Mutations in a minibinder designed against nitrogen regulatory protein P-II

The binder covers a surface of nitrogen regulatory protein P-II from Nitrospirota that combines a charged helix near the start of the chain with a more hydrophobic patch, formed by a later helix and the loop that follows it. None of the 80-residue minibinders described here has been made or assayed, and all structures and binding effects are computed.

Target sequence: MQMLMIVFRSSLKERVDELLRDCDVRQFTEINEAVGQGQSGPAEGAQFYPGTNTIVLVALDDAHVEKVAQAVQAWCRQVEDHPGWQRPSIRVFAFPCTQIA

Starting binder sequence: GILEEFLKKTAEKFKAQGISEEDIEKAAEKARKFLEKGYTEKEIENLKAMAKYNEEKNSIEFYFQFENGDMAEVLFKIKQ

The predicted pose of the binder on its target:
């Protein structure tokens, strides 16, 4: 079992919601409106821009994690294939976890 | 400005593809409201934009990228 942590610009929420639905992720925790904590945007090369981020947390088995990861990667490639467009501001982290309760 | 010219050209494109004017206008209004709530006029005037119709989802998809590298996406699902 792995915990997925999906961190993205809140302006991408509708796409992330659609990706989660397409991957059959029905239950997750969402942390909205993470305010900038002194991180500068693109000028400092940070992975996340200042302002509002959204974080999704969900524990999934390994096969389900791979399905979500592949869906996010495919979408990012689709956007980047357009000339002059940058990778969407979305990061997916996975770490082993055990549900205690 | 650039947003209104983009929306006008996009509306002509979608109308030619057979999408109803009502759905096109609703999609454009959703995109306009989303941008005006979240971004300044200066940011909107300098954006890049693209739009497509997703046949599998029956949805209009707007993609925006701003000078600071931020990106936004607005989806409009067409009801059947």
């Amino acid at each position: 079992m792995q915990m997925l942590m999906i961190v993205f610009r809140s302006s991408l929420k509708e796409r992330v919601d659609e990706l989660l639905r397409d991957c059959d992720v029905r239950q997750f925790t969402e942390i909205n409106e993470a305010v900038g904590q002194g991180q500068s945007g693109p000028a400092e090369g940070a992975q996340f821009y200042p302002g509002t981020n959204t974080i999704v947390l969900v524990a999934l088995d390994d096969a389900h994690v791979e399905k979500v990861a592949q869906a996010v990667q495919a979408w990012c490639r689709q956007v980047e294939d357009h000339p002059g467009w940058q990778r969407p501001s979305i990061r997916v982290f996975a770490f082993p976890c055990t549900q205690i309760a | 400005g650039i947003l209104e010219e983009f929306l006008k050209k996009t509306a002509e494109k979608f109308k030619a593809q057979g999408i109803s004017e009502e759905d096109i206008e609703k999609a454009a209004e959703k995109a306009r409201k989303f941008l005006e709530k979240g971004y300044t006029e200066k940011e909107i005037e300098n954006l890049k934009a693209m739009a497509k119709y997703n046949e599998e989802k029956n949805s209009i998809e707007f993609y925006f990228q701003f000078e600071n590298g931020d990106m936004a996406e607005v989806l409009f699902k067409i009801k059947q």

In the starting model, the binder's third strand hydrogen bonds through its backbone to target Ser11 and Glu14, while side chains from all three strands gather around target Trp85. Binder Lys30, Lys57, Glu61 and Asp70 form salt bridges with target Glu14, Asp22, Arg15 and Arg9, respectively. Each variant is built on and compared with the template, the best design up to that point.

The L75D mutation decreases the binder's predicted affinity for the target. Leu75, on the third strand, lies against target Glu14, Arg15 and Glu18. Aspartate keeps the backbone hydrogen bond to Glu14 but packs against that residue alone and puts a negative charge near both glutamates. The salt bridge from binder Lys30 to Glu14 also disappears. Repulsion and reduced packing probably both contribute, and leucine stays.

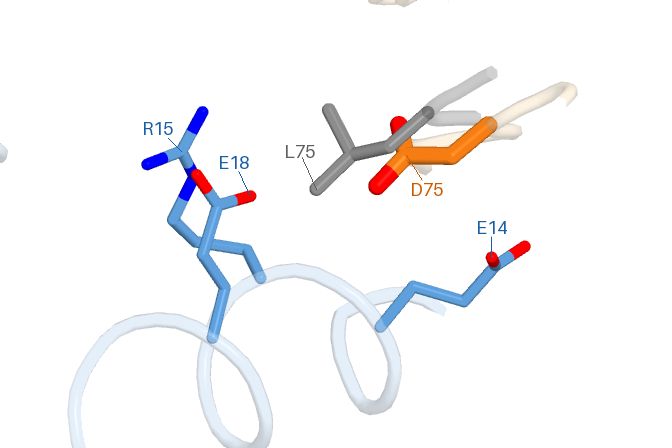
The L75D site with target Glu14, Arg15 and Glu18, showing the old side chain in gray, the new one in orange and target residues in blue. Dashes in these pictures mark polar contacts in a single prediction; the text follows the consensus of the predictions, so the two can differ.

The A49W variant is predicted to associate with the target less readily than the template. Position 49, on the binder's first strand, only grazes target Trp85 whether it holds alanine or tryptophan. The large ring thus adds no useful packing, although the contacts do not explain the decline. Alanine is retained.

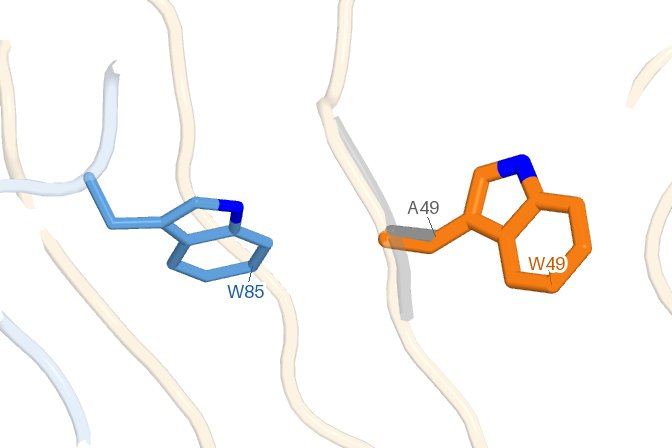
The A49W site with target Trp85.

The binder bearing K77R is expected to engage the target about as tightly as the template does. Neither lysine nor arginine makes a lasting target contact from this third-strand position, which fits a neutral exchange of long, positively charged side chains. The mutation is not adopted.

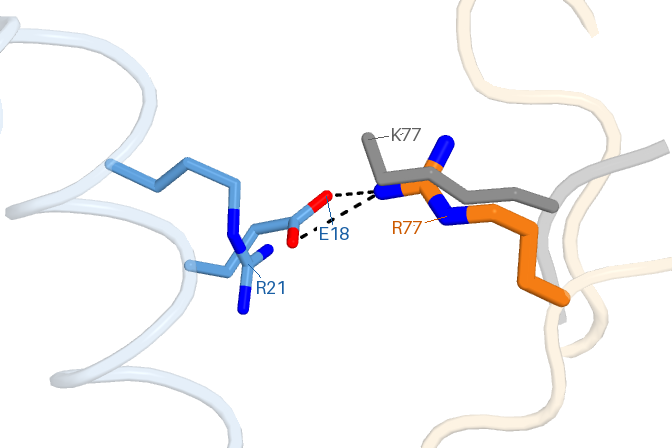
The K77R site with target Glu18 and Arg21.

The form carrying N68V and K77G is predicted to grip the target far less tightly. In the template, Asn68 sits in a binder loop and just brushes target Tyr49, while binder Lys77 has no regular partner. The variant cannot be placed reliably on the target, so its contacts are unknown, and this pair alone cannot show which mutation is responsible. Both are discarded.

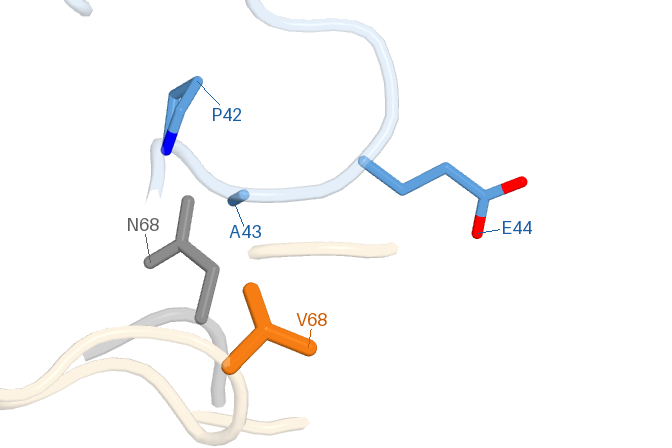
The N68V site with target Pro42, Ala43 and Glu44.

The N68Y mutation on its own greatly hurts predicted binding. Again no dependable bound arrangement emerges, so changing this position is enough to cause a large loss. Since Asn68 has so little contact with the target, its role may be structural: asparagine readily adopts turn conformations that valine and tyrosine disfavor. It remains in the template.

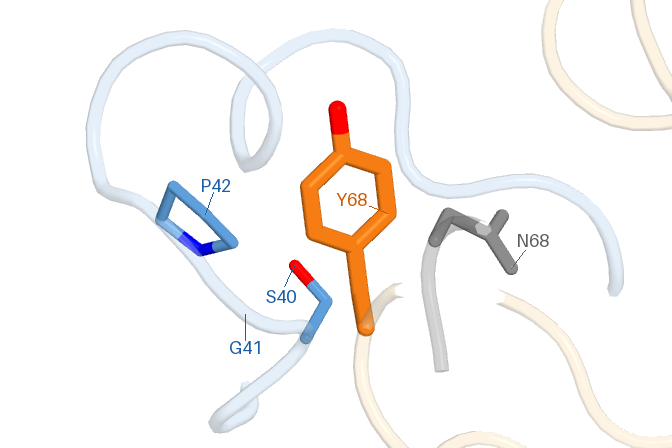
The N68Y site with target Ser40, Gly41 and Pro42.

If D70W and M71Y are made together, the binder is expected to bind the target worse. On the third strand, Trp70 gives up the aspartate's salt bridge with target Arg9 and instead rests against Arg9 and Ser89. Tyr71 preserves the methionine's contacts with target Ser11, Val79, Trp85 and Pro88, reaches Leu12, and hydrogen bonds to the backbone of Gln86 and Arg87. The lost charge pair or the added bulk may outweigh these new contacts, but the effects cannot be separated. Neither mutation is kept.

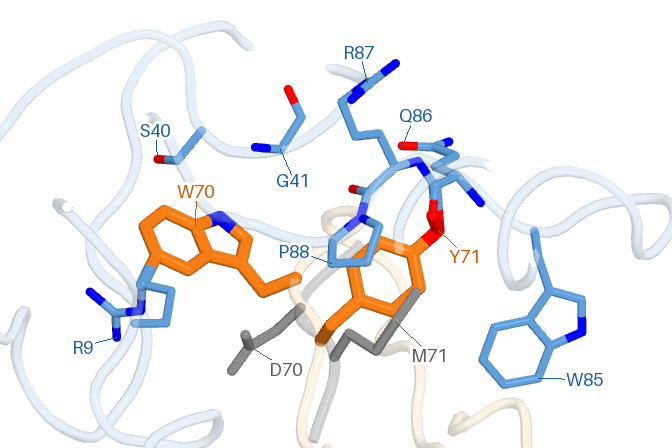
The D70W and M71Y sites with target residues including Arg9, Trp85, Gln86, Arg87 and Pro88.

Within the binder, K77Y increases the computed affinity for the target. Where lysine has no stable contact, tyrosine hydrogen bonds to target Glu18 and Arg21. Its hydroxyl can both donate and accept hydrogen bonds, and the rigid ring plausibly holds it in reach of this acidic and basic pair. Binder Glu73 also gains packing against target Trp75. This variant becomes the template.

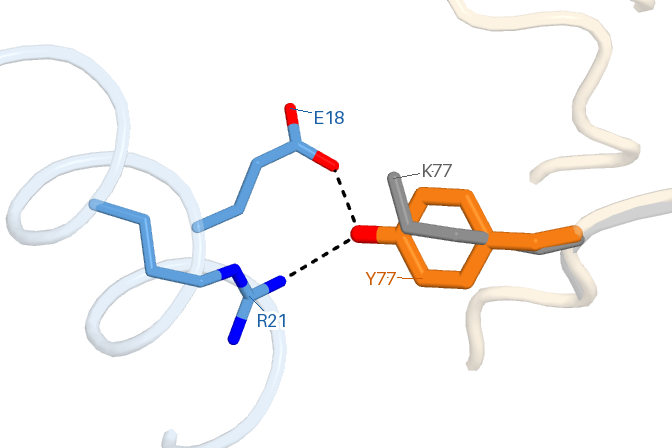
The K77Y site with target Glu18 and Arg21.

The T40S variant is modelled as associating with the target about as readily as the template. Thr40, in a binder loop, leans on target Phe48, and serine, lacking the methyl group, loses that contact. The interaction appears to contribute little, and the template is unchanged.

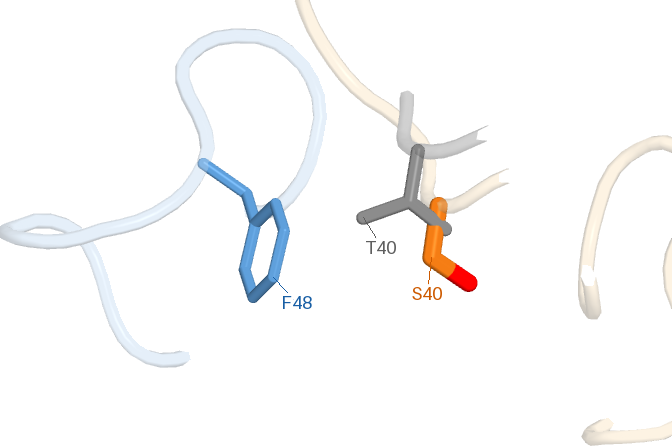
The T40S site with target Phe48.

The binder bearing Q65I and L75Y is predicted to engage the target far less tightly than the template does. Gln65, on the second strand, hydrogen bonds to the backbone of target Gly84 and Gln86 and lies against Trp85, while binder Leu75 covers part of the charged helix. The variant's position on the target is too uncertain to assign contacts. Isoleucine cannot make the glutamine's side-chain hydrogen bonds, and tyrosine may crowd the helix, so either could be at fault. Both are dropped.

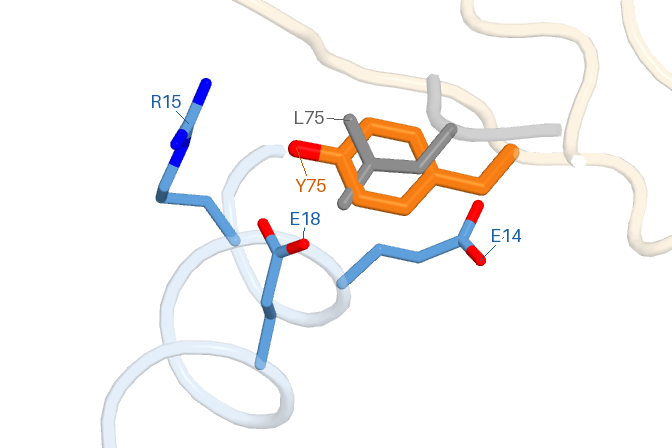
The L75Y site with target Glu14, Arg15 and Glu18.

The Y77I form of the binder is expected to grip the target less tightly. Isoleucine loses the hydrogen bonds to target Glu18 and Arg21 and finds no replacement. Further away, binder Gln65 loses its bond to target Gly84, and binder Met71 its packing on target Trp85. Hydrophobicity alone seems insufficient at position 77, and tyrosine stays.

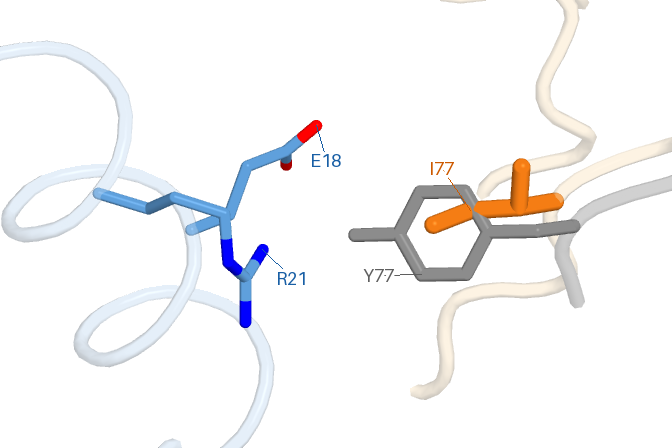
The Y77I site with target Glu18 and Arg21.

The V74I mutation is roughly neutral for predicted binding. Either side chain at this third-strand position makes only glancing contact with target Glu14. Binder Gln65 again loses its bond to target Gly84, and binder Met71 loses contact with target Val79 and Trp85. That these shifts are tolerated suggests that the cost of Y77I arises mainly at position 77 itself. Valine is retained.

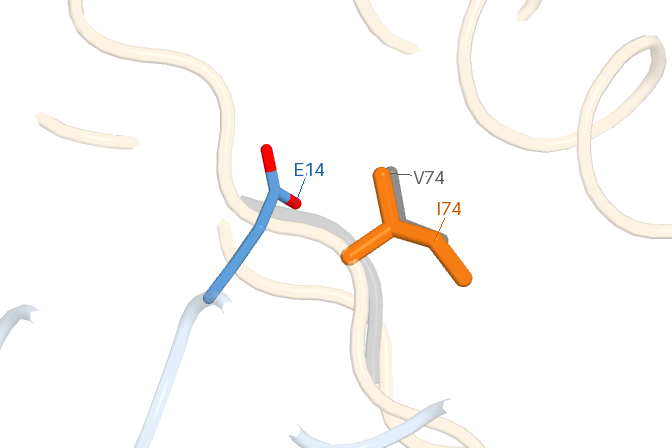
The V74I site with target Glu14.

If K30H is made, the binder is predicted to bind the target worse. Lys30 reaches from the binder's second helix to form a salt bridge with target Glu14. Histidine, shorter and mostly uncharged at neutral pH, scarcely meets that glutamate. The missing charge pair is the likely cause, and lysine is kept.

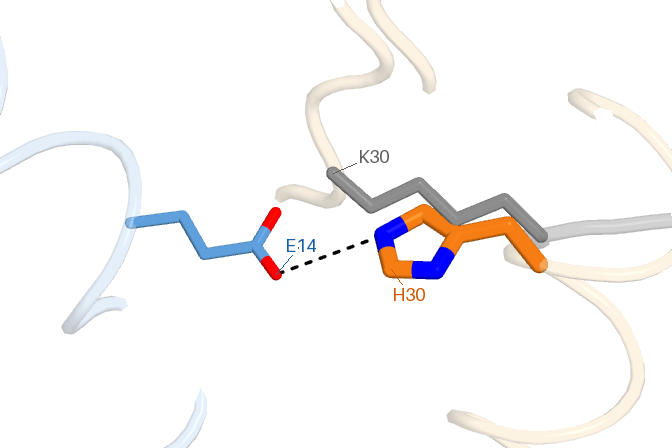
The K30H site with target Glu14.

The M71L mutation increases the binder's modelled affinity for the target. Leucine maintains the third strand's backbone hydrogen bond to target Ser11 and the packing against Val79, Trp85 and Pro88, and it also contacts Leu12. A branched, less flexible side chain may fit this hydrophobic patch more snugly than methionine. M71L joins K77Y in the template.

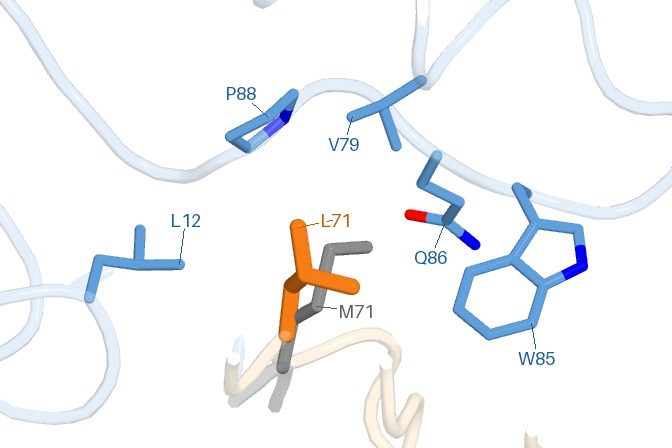
The M71L site with target Leu12, Val79, Trp85, Gln86 and Pro88.

The variant with K52F and E73V is predicted to associate with the target more readily than the template. On the first strand, Lys52 has no persistent partner, whereas phenylalanine packs against target His82. On the third strand, Val73 keeps the backbone pairing with target Ser11 and the packing on Arg15, but gives up the glutamate's salt bridge to Arg15 and hydrogen bond to Trp75. Binder Tyr63 now hydrogen bonds to Trp75 and lies against it and target Val79. Added nonpolar contact may more than repay the lost salt bridge, though neither mutation can be credited alone. Both are carried forward.

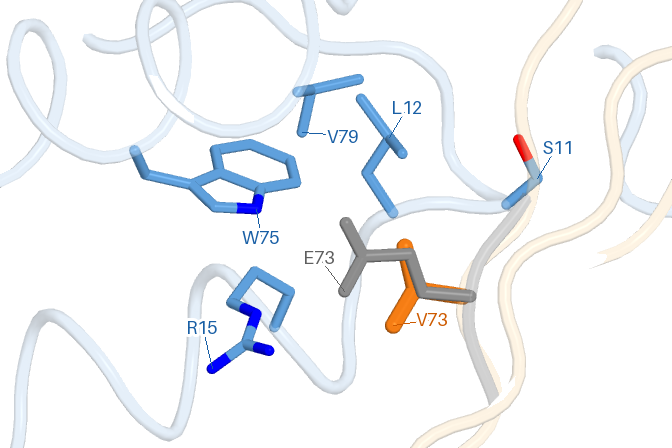
The E73V site with target Ser11, Leu12, Arg15, Trp75 and Val79.

The binder bearing E43F is expected to engage the target far less tightly than the template does. Position 43, on the binder's third helix, makes no sustained target contact with either side chain. Binder Gln65 loses its bond to target Gly84 and some packing is gained nearby, but these shifts do not explain so large a loss. An effect on the binder's own fold is possible, and glutamate stays.

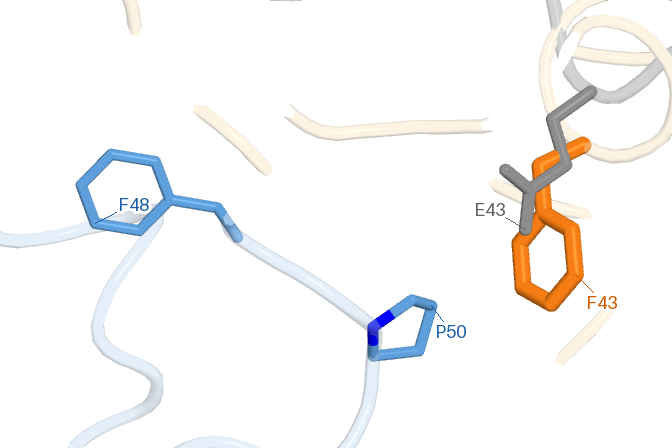
The E43F site with target Phe48 and Pro50.

The L75V form of the binder is predicted to grip the target less tightly. Valine keeps the backbone hydrogen bond to target Glu14 but loses the leucine's packing across Glu14, Arg15 and Glu18, and binder Tyr63 loses its hydrogen bond to Arg15. Because no charge is introduced, the result suggests that side-chain reach matters here, as it probably also does for aspartate. Leucine is retained.

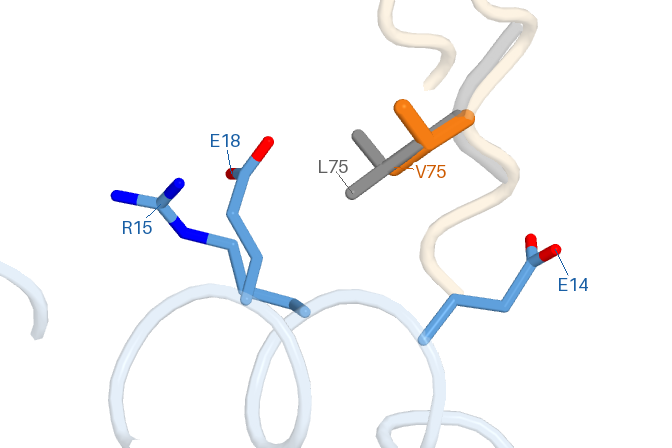
The L75V site with target Glu14, Arg15 and Glu18.

The best design overall carries K52F, M71L, E73V and K77Y. It is predicted to bind far better than the starting design, and its interface is modelled with confidence.

Final binder sequence: GILEEFLKKTAEKFKAQGISEEDIEKAAEKARKFLEKGYTEKEIENLKAMAFYNEEKNSIEFYFQFENGDLAVVLFYIKQ

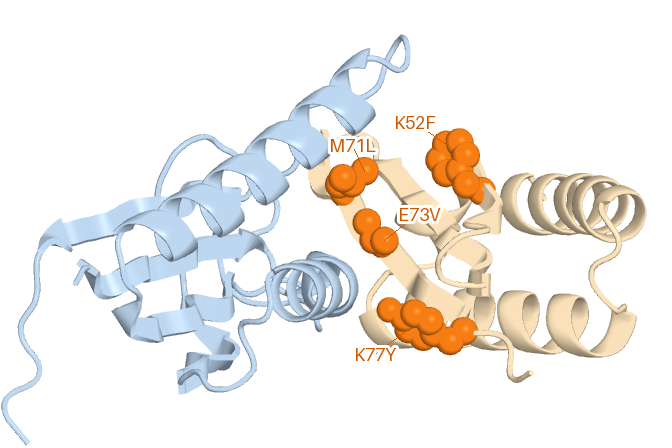
The final complex, with the target in pale blue, the binder in pale orange and side chains that differ from the start as orange spheres.

Against this target, the predictions favor a binder strand that hydrogen bonds through its backbone to target Ser11 and Glu14 and presents medium-sized nonpolar side chains. Leucine at binder position 71 suits the patch around target Leu12, Trp85 and Pro88, and leucine at 75 spans Glu14, Arg15 and Glu18. Tyrosine at 77 extends the interface through hydrogen bonds to target Glu18 and Arg21. Phenylalanine at 52, beside target His82, and valine at 73 are favored as a pair.

Around these, the predictions support keeping binder Lys30 opposite target Glu14. Binder Tyr63, Gln65 and Asp70 supply aromatic packing, hydrogen bonds to the target backbone and a salt bridge, respectively, though no variant isolates their contributions. Changes to avoid are a short or acidic side chain at 75, loss of hydrogen bonding at 77, tryptophan at 49, and the pairs D70W with M71Y and Q65I with L75Y. Binder Glu43 and Asn68 are also best preserved: despite having little or no target contact, each carries a large predicted penalty when replaced by an aromatic residue.